# Side-chain changes in a nanobody against an ArnR1-like protein

A tyrosine in a loop near the end of the target chain is the only aromatic residue of the binding site, which is otherwise largely helical and mixes aliphatic with charged side chains. The target is an ArnR1-like winged helix-turn-helix domain-containing protein from Thermoproteota, possibly one domain of it, and the binder is a nanobody. All structures and outcomes described here are computed predictions, unverified by experiment.

Target sequence: MTRRKYRSQAGIILDILEALEREGPLPATRLMYHANLPYNRLKETLARMLEEGLVEETGEKRYAITQRGREALRVLRESRRILESLGYRL

Starting nanobody: QVQLVESGGGLVQAGGSLRLSCAASGFSFGPLLMAWYRQAPGKEREWVAAIFVFIDMTKYADSVKGRFTISRDNAKNTVYLQMNSLKPEDTAVYYCYVRLDTSYWGQGTQVTVSA

Predicted complex (target, then binder):
């Protein structure tokens, strides 16, 4: 779909991490809402984030941001600011 | 202690190619971001290319897009910059950049592209 701006995988992960930082642990259904993604796309993204240690599963099928996830969020925010100041998009 | 060792710079004719390497060591967990910057004489240091390791994404400055390729070897914690179709305007000192908990910079390697 080309009616809206394409969001990179970095932008998707940024949105998920921001939701978790703001809201605390969330189930996948809530992350679908915050990330505006179909379940299969969210599941794939979460699997990568788990593998990279950005999030962890808690009891009751929730996902929580880890300390490495908070560092990644900081890197993504900083990178977005720098790239946009140079005319690029994250 | 974190160490970055750059190599692969040199003198090359316009239209030629070079491959820069940056070996990173001295850390217990993988970097979040690896990048190349460059600084030409009399100019400010500018971003060239980056790889966001934790999301497997690359980004390039418009001036090098299509000519330069950033890549990494996970097993060696090494980042590369393949530079093709070099132009005199690419002449600069190239710096490796690694983001872990904080930012680390290499010493730089000179790339000179003659007309």
């Amino acid at each position: 779909m080309t009616r809206r701006k394409y969001r990179s995988q970095a932008g998707i992960i940024l949105d998920i991490l921001e939701a978790l930082e703001r809201e605390g642990p969330l189930p996948a259904t809530r992350l679908m809402y915050h990330a505006n993604l179909p379940y299969n796309r969210l599941k794939e993204t979460l699997a990568r984030m788990l593998e990279e240690g950005l999030v962890e599963e808690t009891g009751e099928k929730r996902y929580a941001i880890t300390q490495r996830g908070r560092e990644a969020l900081r890197v993504l925010r900083e990178s977005r600011r720098i790239l946009e100041s140079l005319g690029y998009r994250l | 202690q974190v160490q970055l060792v750059e190599s692969g710079g040199g003198l090359v004719q316009a239209g030629g190619s070079l491959r820069l390497s940056c070996a990173a060591s001295g850390f217990s967990f993988g970097p979040l971001l690896m990048a190349w910057y460059r600084q030409a004489p009399g100019k400010e240091r500018e971003w060239v290319a980056a790889i966001f390791v934790f999301i497997d994404m690359t980004k390039y400055a418009d001036s090098v897009k299509g000519r330069f390729t950033i890549s990494r070897d996970n097993a060696k914690n090494t980042v590369y910059l393949q530079m093709n179709s070099l132009k005199p305007e690419d002449t600069a000192v190239y710096y490796c950049y690694v983001r872990l908990d904080t930012s680390y910079w290499g010493q730089g390697t000179q790339v000179t592209v003659s007309a």

Numbering is sequential along each chain rather than by an antibody scheme. The target's tyrosine, Tyr88, lies against Trp47 and Asp62 of the binder's framework, and all three of the binder's complementarity-determining loops (CDRs) reach the site. Every change is in the binder, and each mutant is built on and compared with the current lead, initially the starting design.

## Leu32→Phe

Leu32→Phe in CDR1 leaves the score about level, and the starting design remains the current lead. The leucine rests against Glu71, Ala72 and Val75 on a target helix. Phenylalanine is also nonpolar, though bulkier. The mutant cannot be placed reliably, so contacts do not explain the tie.

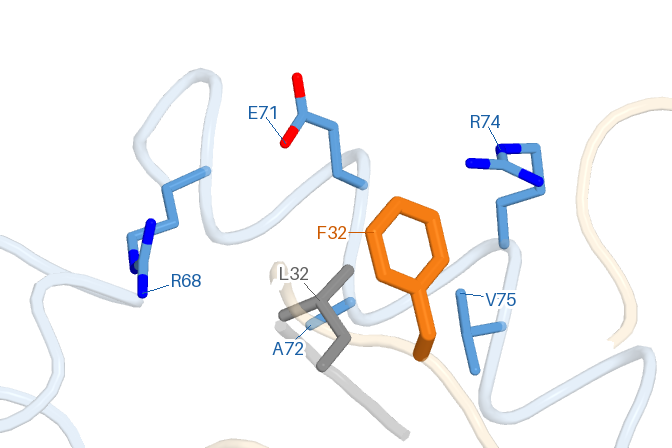
Leu32→Phe near target Glu71, Ala72 and Val75, with the old side chain gray, the new one orange and target residues blue. Throughout, dashed lines are the polar contacts of just the one model drawn; the text follows the consensus of the predictions, so the two can differ.

## Phe54→Ala

Phe54→Ala in CDR2 is disfavored by the calculation. The ring lies against target Leu54, Ala72 and Leu76, a hydrophobic patch that a methyl group probably cannot cover. The mutant's binding mode is uncertain, and Phe54 stays.

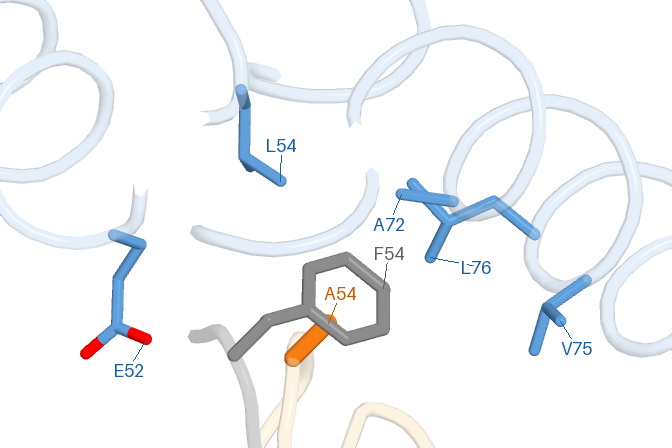
Phe54→Ala beside target Leu54, Ala72 and Leu76.

## Gly30→Arg

Gly30→Arg in CDR1 yields a predicted gain and becomes the current lead. Glycine offers only a backbone hydrogen bond to target Arg68. Arginine keeps that bond and adds a salt bridge to target Glu52, which appears to outweigh the cost of bringing a positive charge close to Arg68.

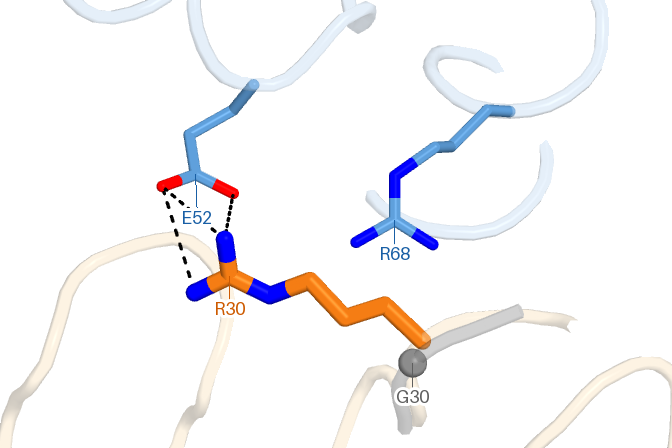
Gly30→Arg with target Glu52 and Arg68.

## Phe52→Leu

The CDR2 mutant Phe52→Leu is expected to be a weaker binder and is set aside. In the current lead, the ring contacts target Val75, Ser79 and Leu90. No dependable pose emerges with leucine, which suggests that this surface needs the size or flatness of the ring as well as its hydrophobicity.

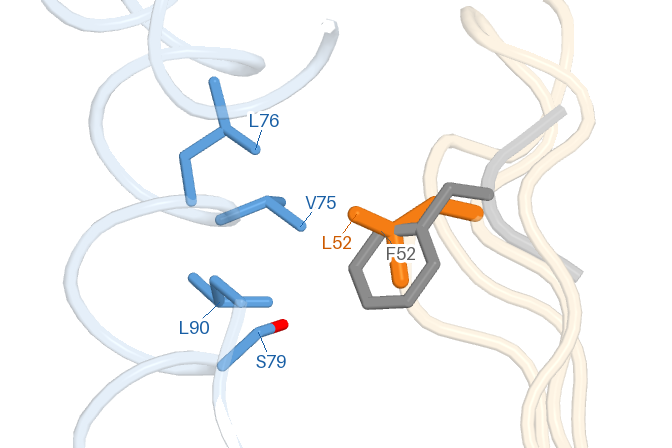
Phe52→Leu among target Val75, Leu76, Ser79 and Leu90.

## Arg99→Ile

Arg99→Ile in CDR3 is inferior by the score, so the arginine is retained. It lies along target Val75 and, in this lead, forms a salt bridge with target Glu71. Isoleucine could supply nonpolar contact but no charge, a plausible reason for the loss, although the mutant's placement is unresolved.

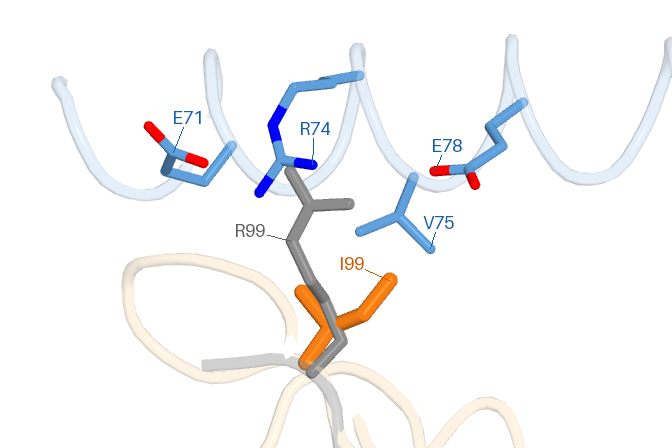
Arg99→Ile near target Glu71, Val75 and Glu78.

## Leu32→Asp

With Leu32→Asp, the calculation predicts a loss, and the current lead stands. Leucine here touches target Arg68 as well as Glu71, Ala72 and Val75. The mutant has no well-defined pose, but a carboxylate would presumably pay to shed water against the nonpolar residues and be repelled by Glu71.

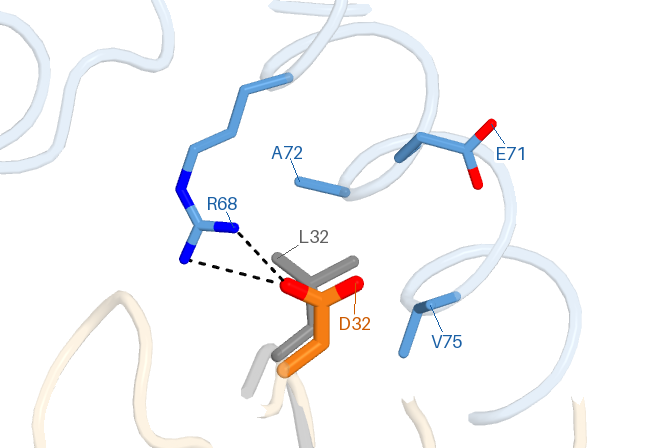
Leu32→Asp facing target Arg68, Glu71, Ala72 and Val75.

## Leu32→Glu

Leu32→Glu is strongly disfavored and is also dropped. The model again fails to settle on a complex. Glutamate reaches farther than aspartate but brings the same charge to the surface around target Ala72 and Val75, and the nearby Arg68 apparently does not compensate.

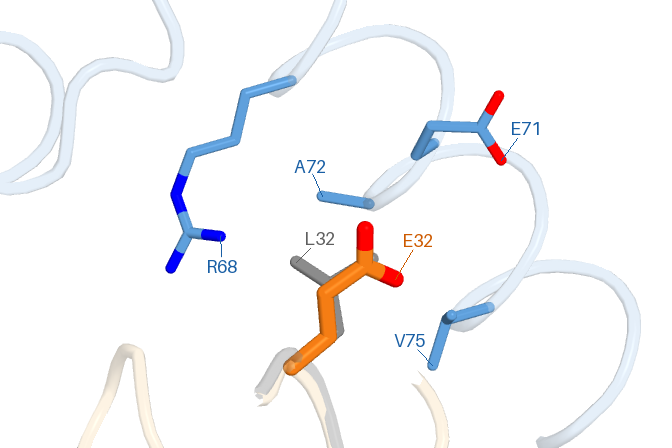
Leu32→Glu, laid onto the earlier design's pose, with target Arg68, Glu71, Ala72 and Val75.

## Arg30→Leu and Phe54→Tyr

Together, Arg30→Leu and Phe54→Tyr produce a large predicted loss, and neither is kept. Leucine cannot form the salt bridge to target Glu52, while tyrosine adds a polar hydroxyl to a ring that sits against target Ala72 and Leu76. Either could be costly, and the mutant's uncertain pose does not separate them.

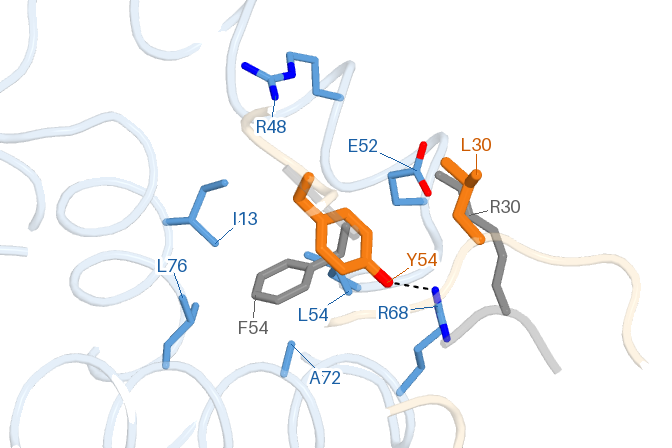
Arg30→Leu and Phe54→Tyr with target Glu52, Arg68, Ala72 and Leu76.

## Phe29→Gln and Met57→Glu

The mutant carrying Phe29→Gln and Met57→Glu is far superior by the score and becomes the current lead. In CDR1, Phe29 has no stable target contact, and glutamine only grazes target Arg68 and Glu71. In CDR2, Met57 simply rests on target Ala10, whereas glutamate lies against Ser8 and Gln9 and hydrogen-bonds to the backbone of Gln9 and Ala10. These residues appear to begin a helix, where free backbone amides suit a carboxylate.

Nearby packing shifts too: binder Leu33 picks up target Val75, and binder Phe52 trades Val75 for target Ala10 and Leu76. The new hydrogen bonds are an attractive explanation, but neither change is tested alone.

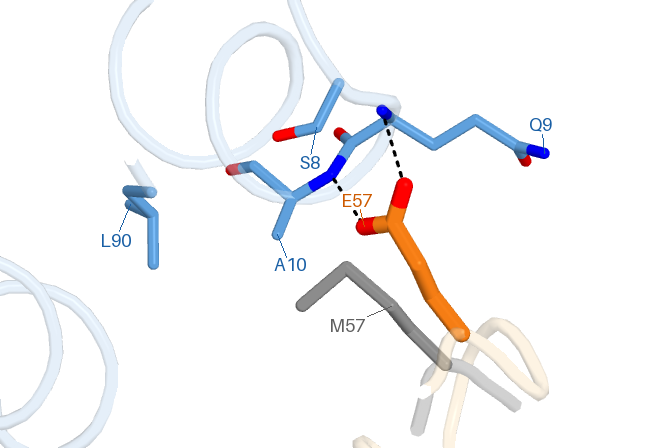
Met57→Glu beside target Ser8, Gln9 and Ala10.

## Asp101→Pro

Asp101→Pro in CDR3 is favored by the calculation and is carried forward. Aspartate makes only marginal contact with target Glu71, while proline packs against it. Removing a negative charge beside the glutamate probably helps, as may the closer fit.

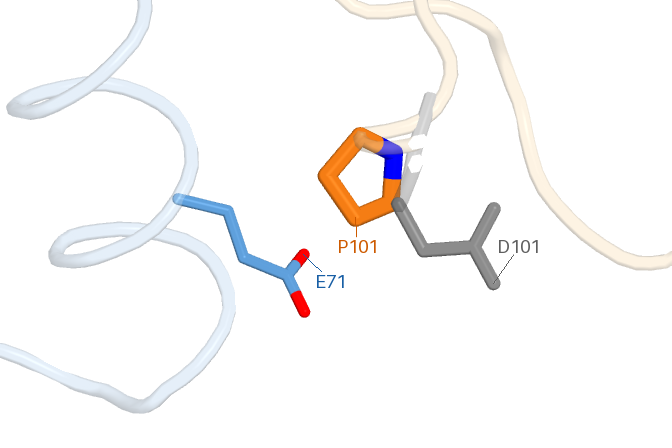
Asp101→Pro next to target Glu71.

## Arg99→His and Pro101→Lys

Combining Arg99→His with Pro101→Lys gives a mutant expected to bind much more weakly, and the current lead is unchanged. Histidine keeps the contact with target Val75 but loses the salt bridge that Arg99 now makes to target Glu78. Lysine only brushes target Glu71, where proline is packed. Short and mostly neutral, histidine is likely a poor substitute for arginine, though this mutant alone cannot apportion the loss.

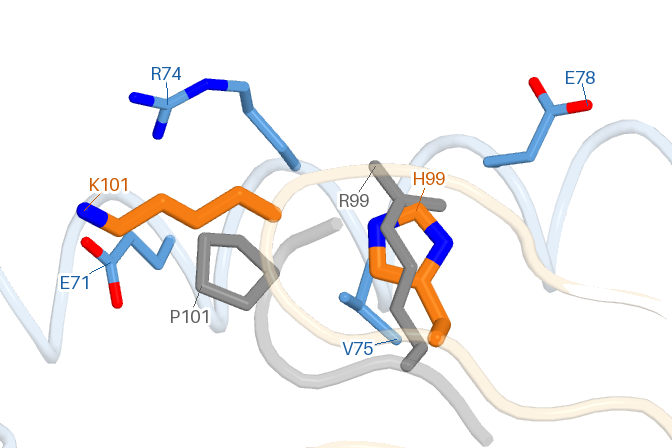
Arg99→His and Pro101→Lys with target Glu71, Val75 and Glu78.

## Leu32→Asp in the Pro101 background

Applied to the current lead, Leu32→Asp brings a large predicted loss and is discarded. The leucine still covers target Glu71, Ala72 and Val75, and the mutant has no trustworthy pose. The gains elsewhere do not seem to make an acid tolerable here.

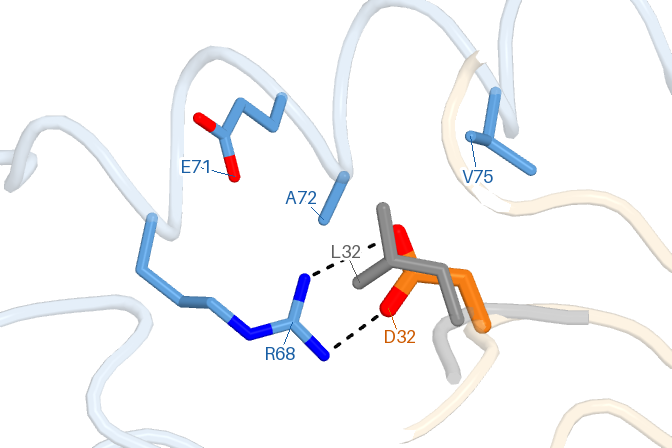
Leu32→Asp against target Glu71, Ala72 and Val75.

## Leu32→Ile and Glu57→Ala

The calculation strongly disfavors Leu32→Ile with Glu57→Ala, so neither is adopted. Isoleucine keeps the same target partners as leucine. Alanine has no lasting contact, forfeiting the packing on target Ser8 and Gln9 and the hydrogen bonds to the Gln9 and Ala10 backbone, and binder Phe52 loses target Ala10.

Binder Lys59 gains a hydrogen bond to the backbone of target Arg89, and binder Arg30 no longer has its charge close to target Arg68, but these shifts do not make up the difference. The contacts point toward position 57, although a cost from isoleucine cannot be excluded.

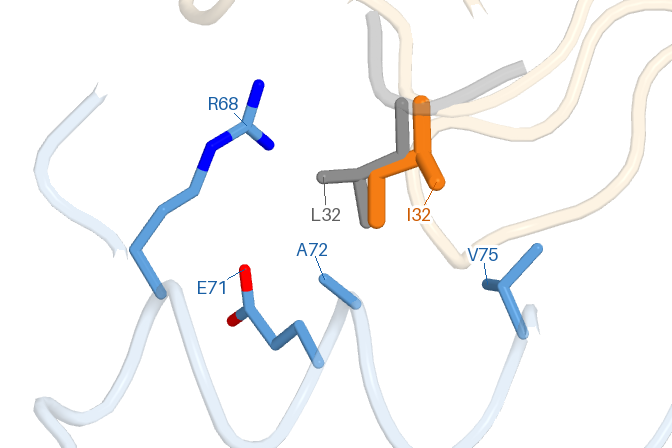
Leu32→Ile with target Glu71, Ala72 and Val75.

## Leu32→Arg and Phe52→Val

Leu32→Arg paired with Phe52→Val is far inferior by the score and is not retained. Arginine brings a charge to the patch around target Ala72 and Val75, and valine is probably too small to span target Ala10, Leu76, Ser79 and Leu90 as the ring does. Both readings agree with the single mutants, but the pose is unreliable and the effects cannot be separated.

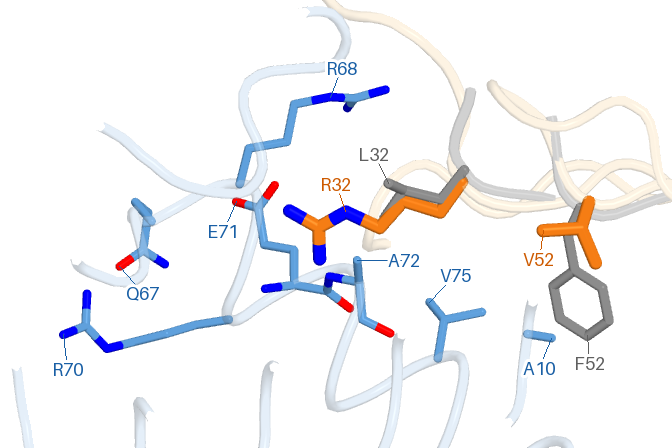
Leu32→Arg and Phe52→Val, laid onto the earlier design's pose, near target Ala10, Glu71, Ala72 and Val75.

## Leu100→Ser and Pro101→Lys

With Leu100→Ser and Pro101→Lys in CDR3, the mutant is expected to be a stronger binder and takes over as the current lead. Position 100 stays peripheral: leucine skims target Arg68 and Glu71, and serine skims Val75. Lysine packs against target Glu71, as proline does, with no salt bridge evident.

The contacts explain little, though a polar residue at the rim and a positive charge near the glutamate could each help. Since Lys101 is accommodated here, the earlier loss with Arg99→His more likely stems from the histidine.

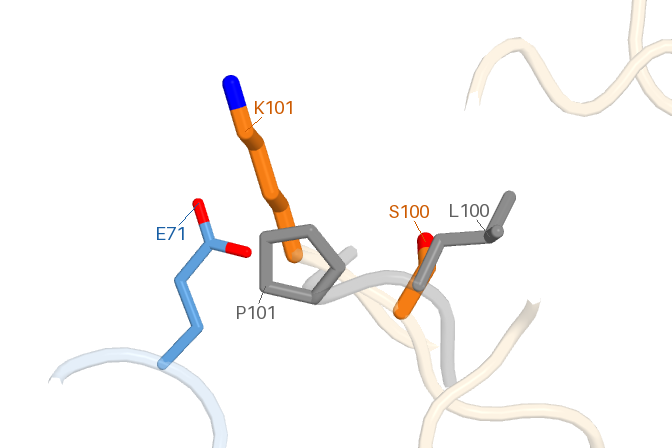
Leu100→Ser and Pro101→Lys beside target Glu71.

## Pro31→Ile

A large predicted loss follows Pro31→Ile in CDR1, and the proline stays. It only just reaches target Arg68, and isoleucine makes no consistent contact, so direct interactions hardly account for the result. The neighboring binder Arg30 rearranges, exchanging its backbone hydrogen bond to Arg68 for packing on that residue and a hydrogen bond to the backbone of target Glu52. Proline may therefore act by holding the loop in shape.

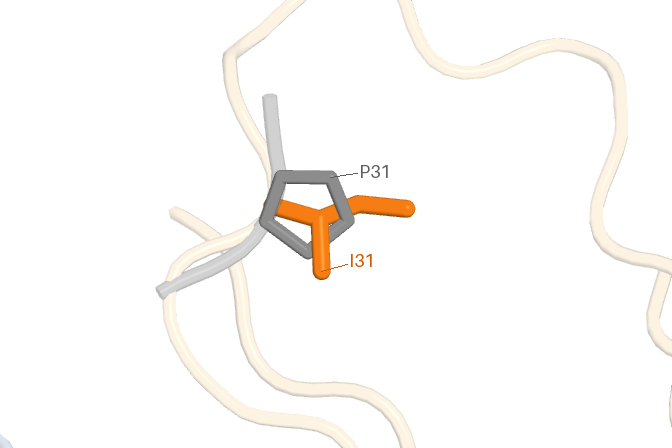
Pro31→Ile, with no target residue close enough to be drawn.

## Phe52→Ser and Phe54→Trp

Phe52→Ser with Phe54→Trp is heavily disfavored by the calculation, and both phenylalanines are kept. Serine removes the ring that bridges target Ala10, Leu76, Ser79 and Leu90. Tryptophan may crowd the site where Phe54 now meets target Ile13, Glu52, Leu54, Ala72 and Leu76 and makes a backbone hydrogen bond to Arg48. With the complex poorly defined, neither change can be singled out.

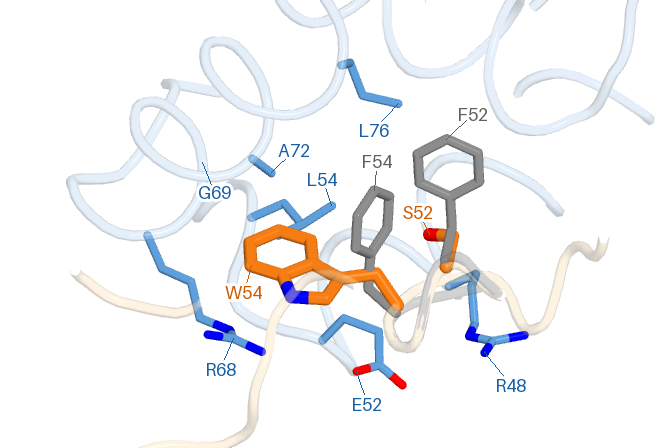
Phe52→Ser and Phe54→Trp, laid onto the earlier design's pose, near target Arg48, Leu54, Ala72 and Leu76.

## The final design

The best design overall carries Phe29→Gln, Gly30→Arg, Met57→Glu, Leu100→Ser and Asp101→Lys. It is far superior to the start by the score, and its interface is modelled with confidence.

Final nanobody: QVQLVESGGGLVQAGGSLRLSCAASGFSQRPLLMAWYRQAPGKEREWVAAIFVFIDETKYADSVKGRFTISRDNAKNTVYLQMNSLKPEDTAVYYCYVRSKTSYWGQGTQVTVSA

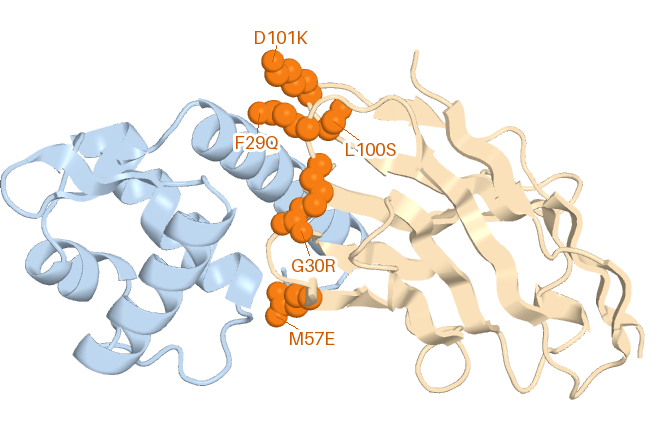
The whole final complex, with the target pale blue, the binder pale orange and side chains that differ from the start as orange spheres.

## What the target wants from a binder

The predictions favor a hydrophobic center. Binder Phe52 and Phe54 cover the surface around target Leu76, Ile55 lies against target Gln9, Ala10 and Ile13, and Leu32 and Leu33 meet target Val75. Position 32 appears to need a nonpolar side chain, with leucine the best supported. In the framework, Trp47 and Asp62 hold target Tyr88, while CDR2's Lys59 engages target Leu90; these three and Ile55 are not varied, nor is Leu33.

Around that center, the calculation prefers polar groups with matching partners: binder Arg30 for target Glu52, Arg99 for Glu78, and Glu57 for the backbone of Gln9 and Ala10. Binder Asp56, also untested, pairs with target Arg48. Beside target Glu71, position 101 is better served by proline, or by lysine together with Ser100, than by aspartate.

The predictions argue against acids at binder position 32, smaller side chains at 52 and 54, and replacing Arg99 or Pro31. Arginine at 32, alanine at 57 and larger rings at 54 also warrant caution, although each appears only alongside another change.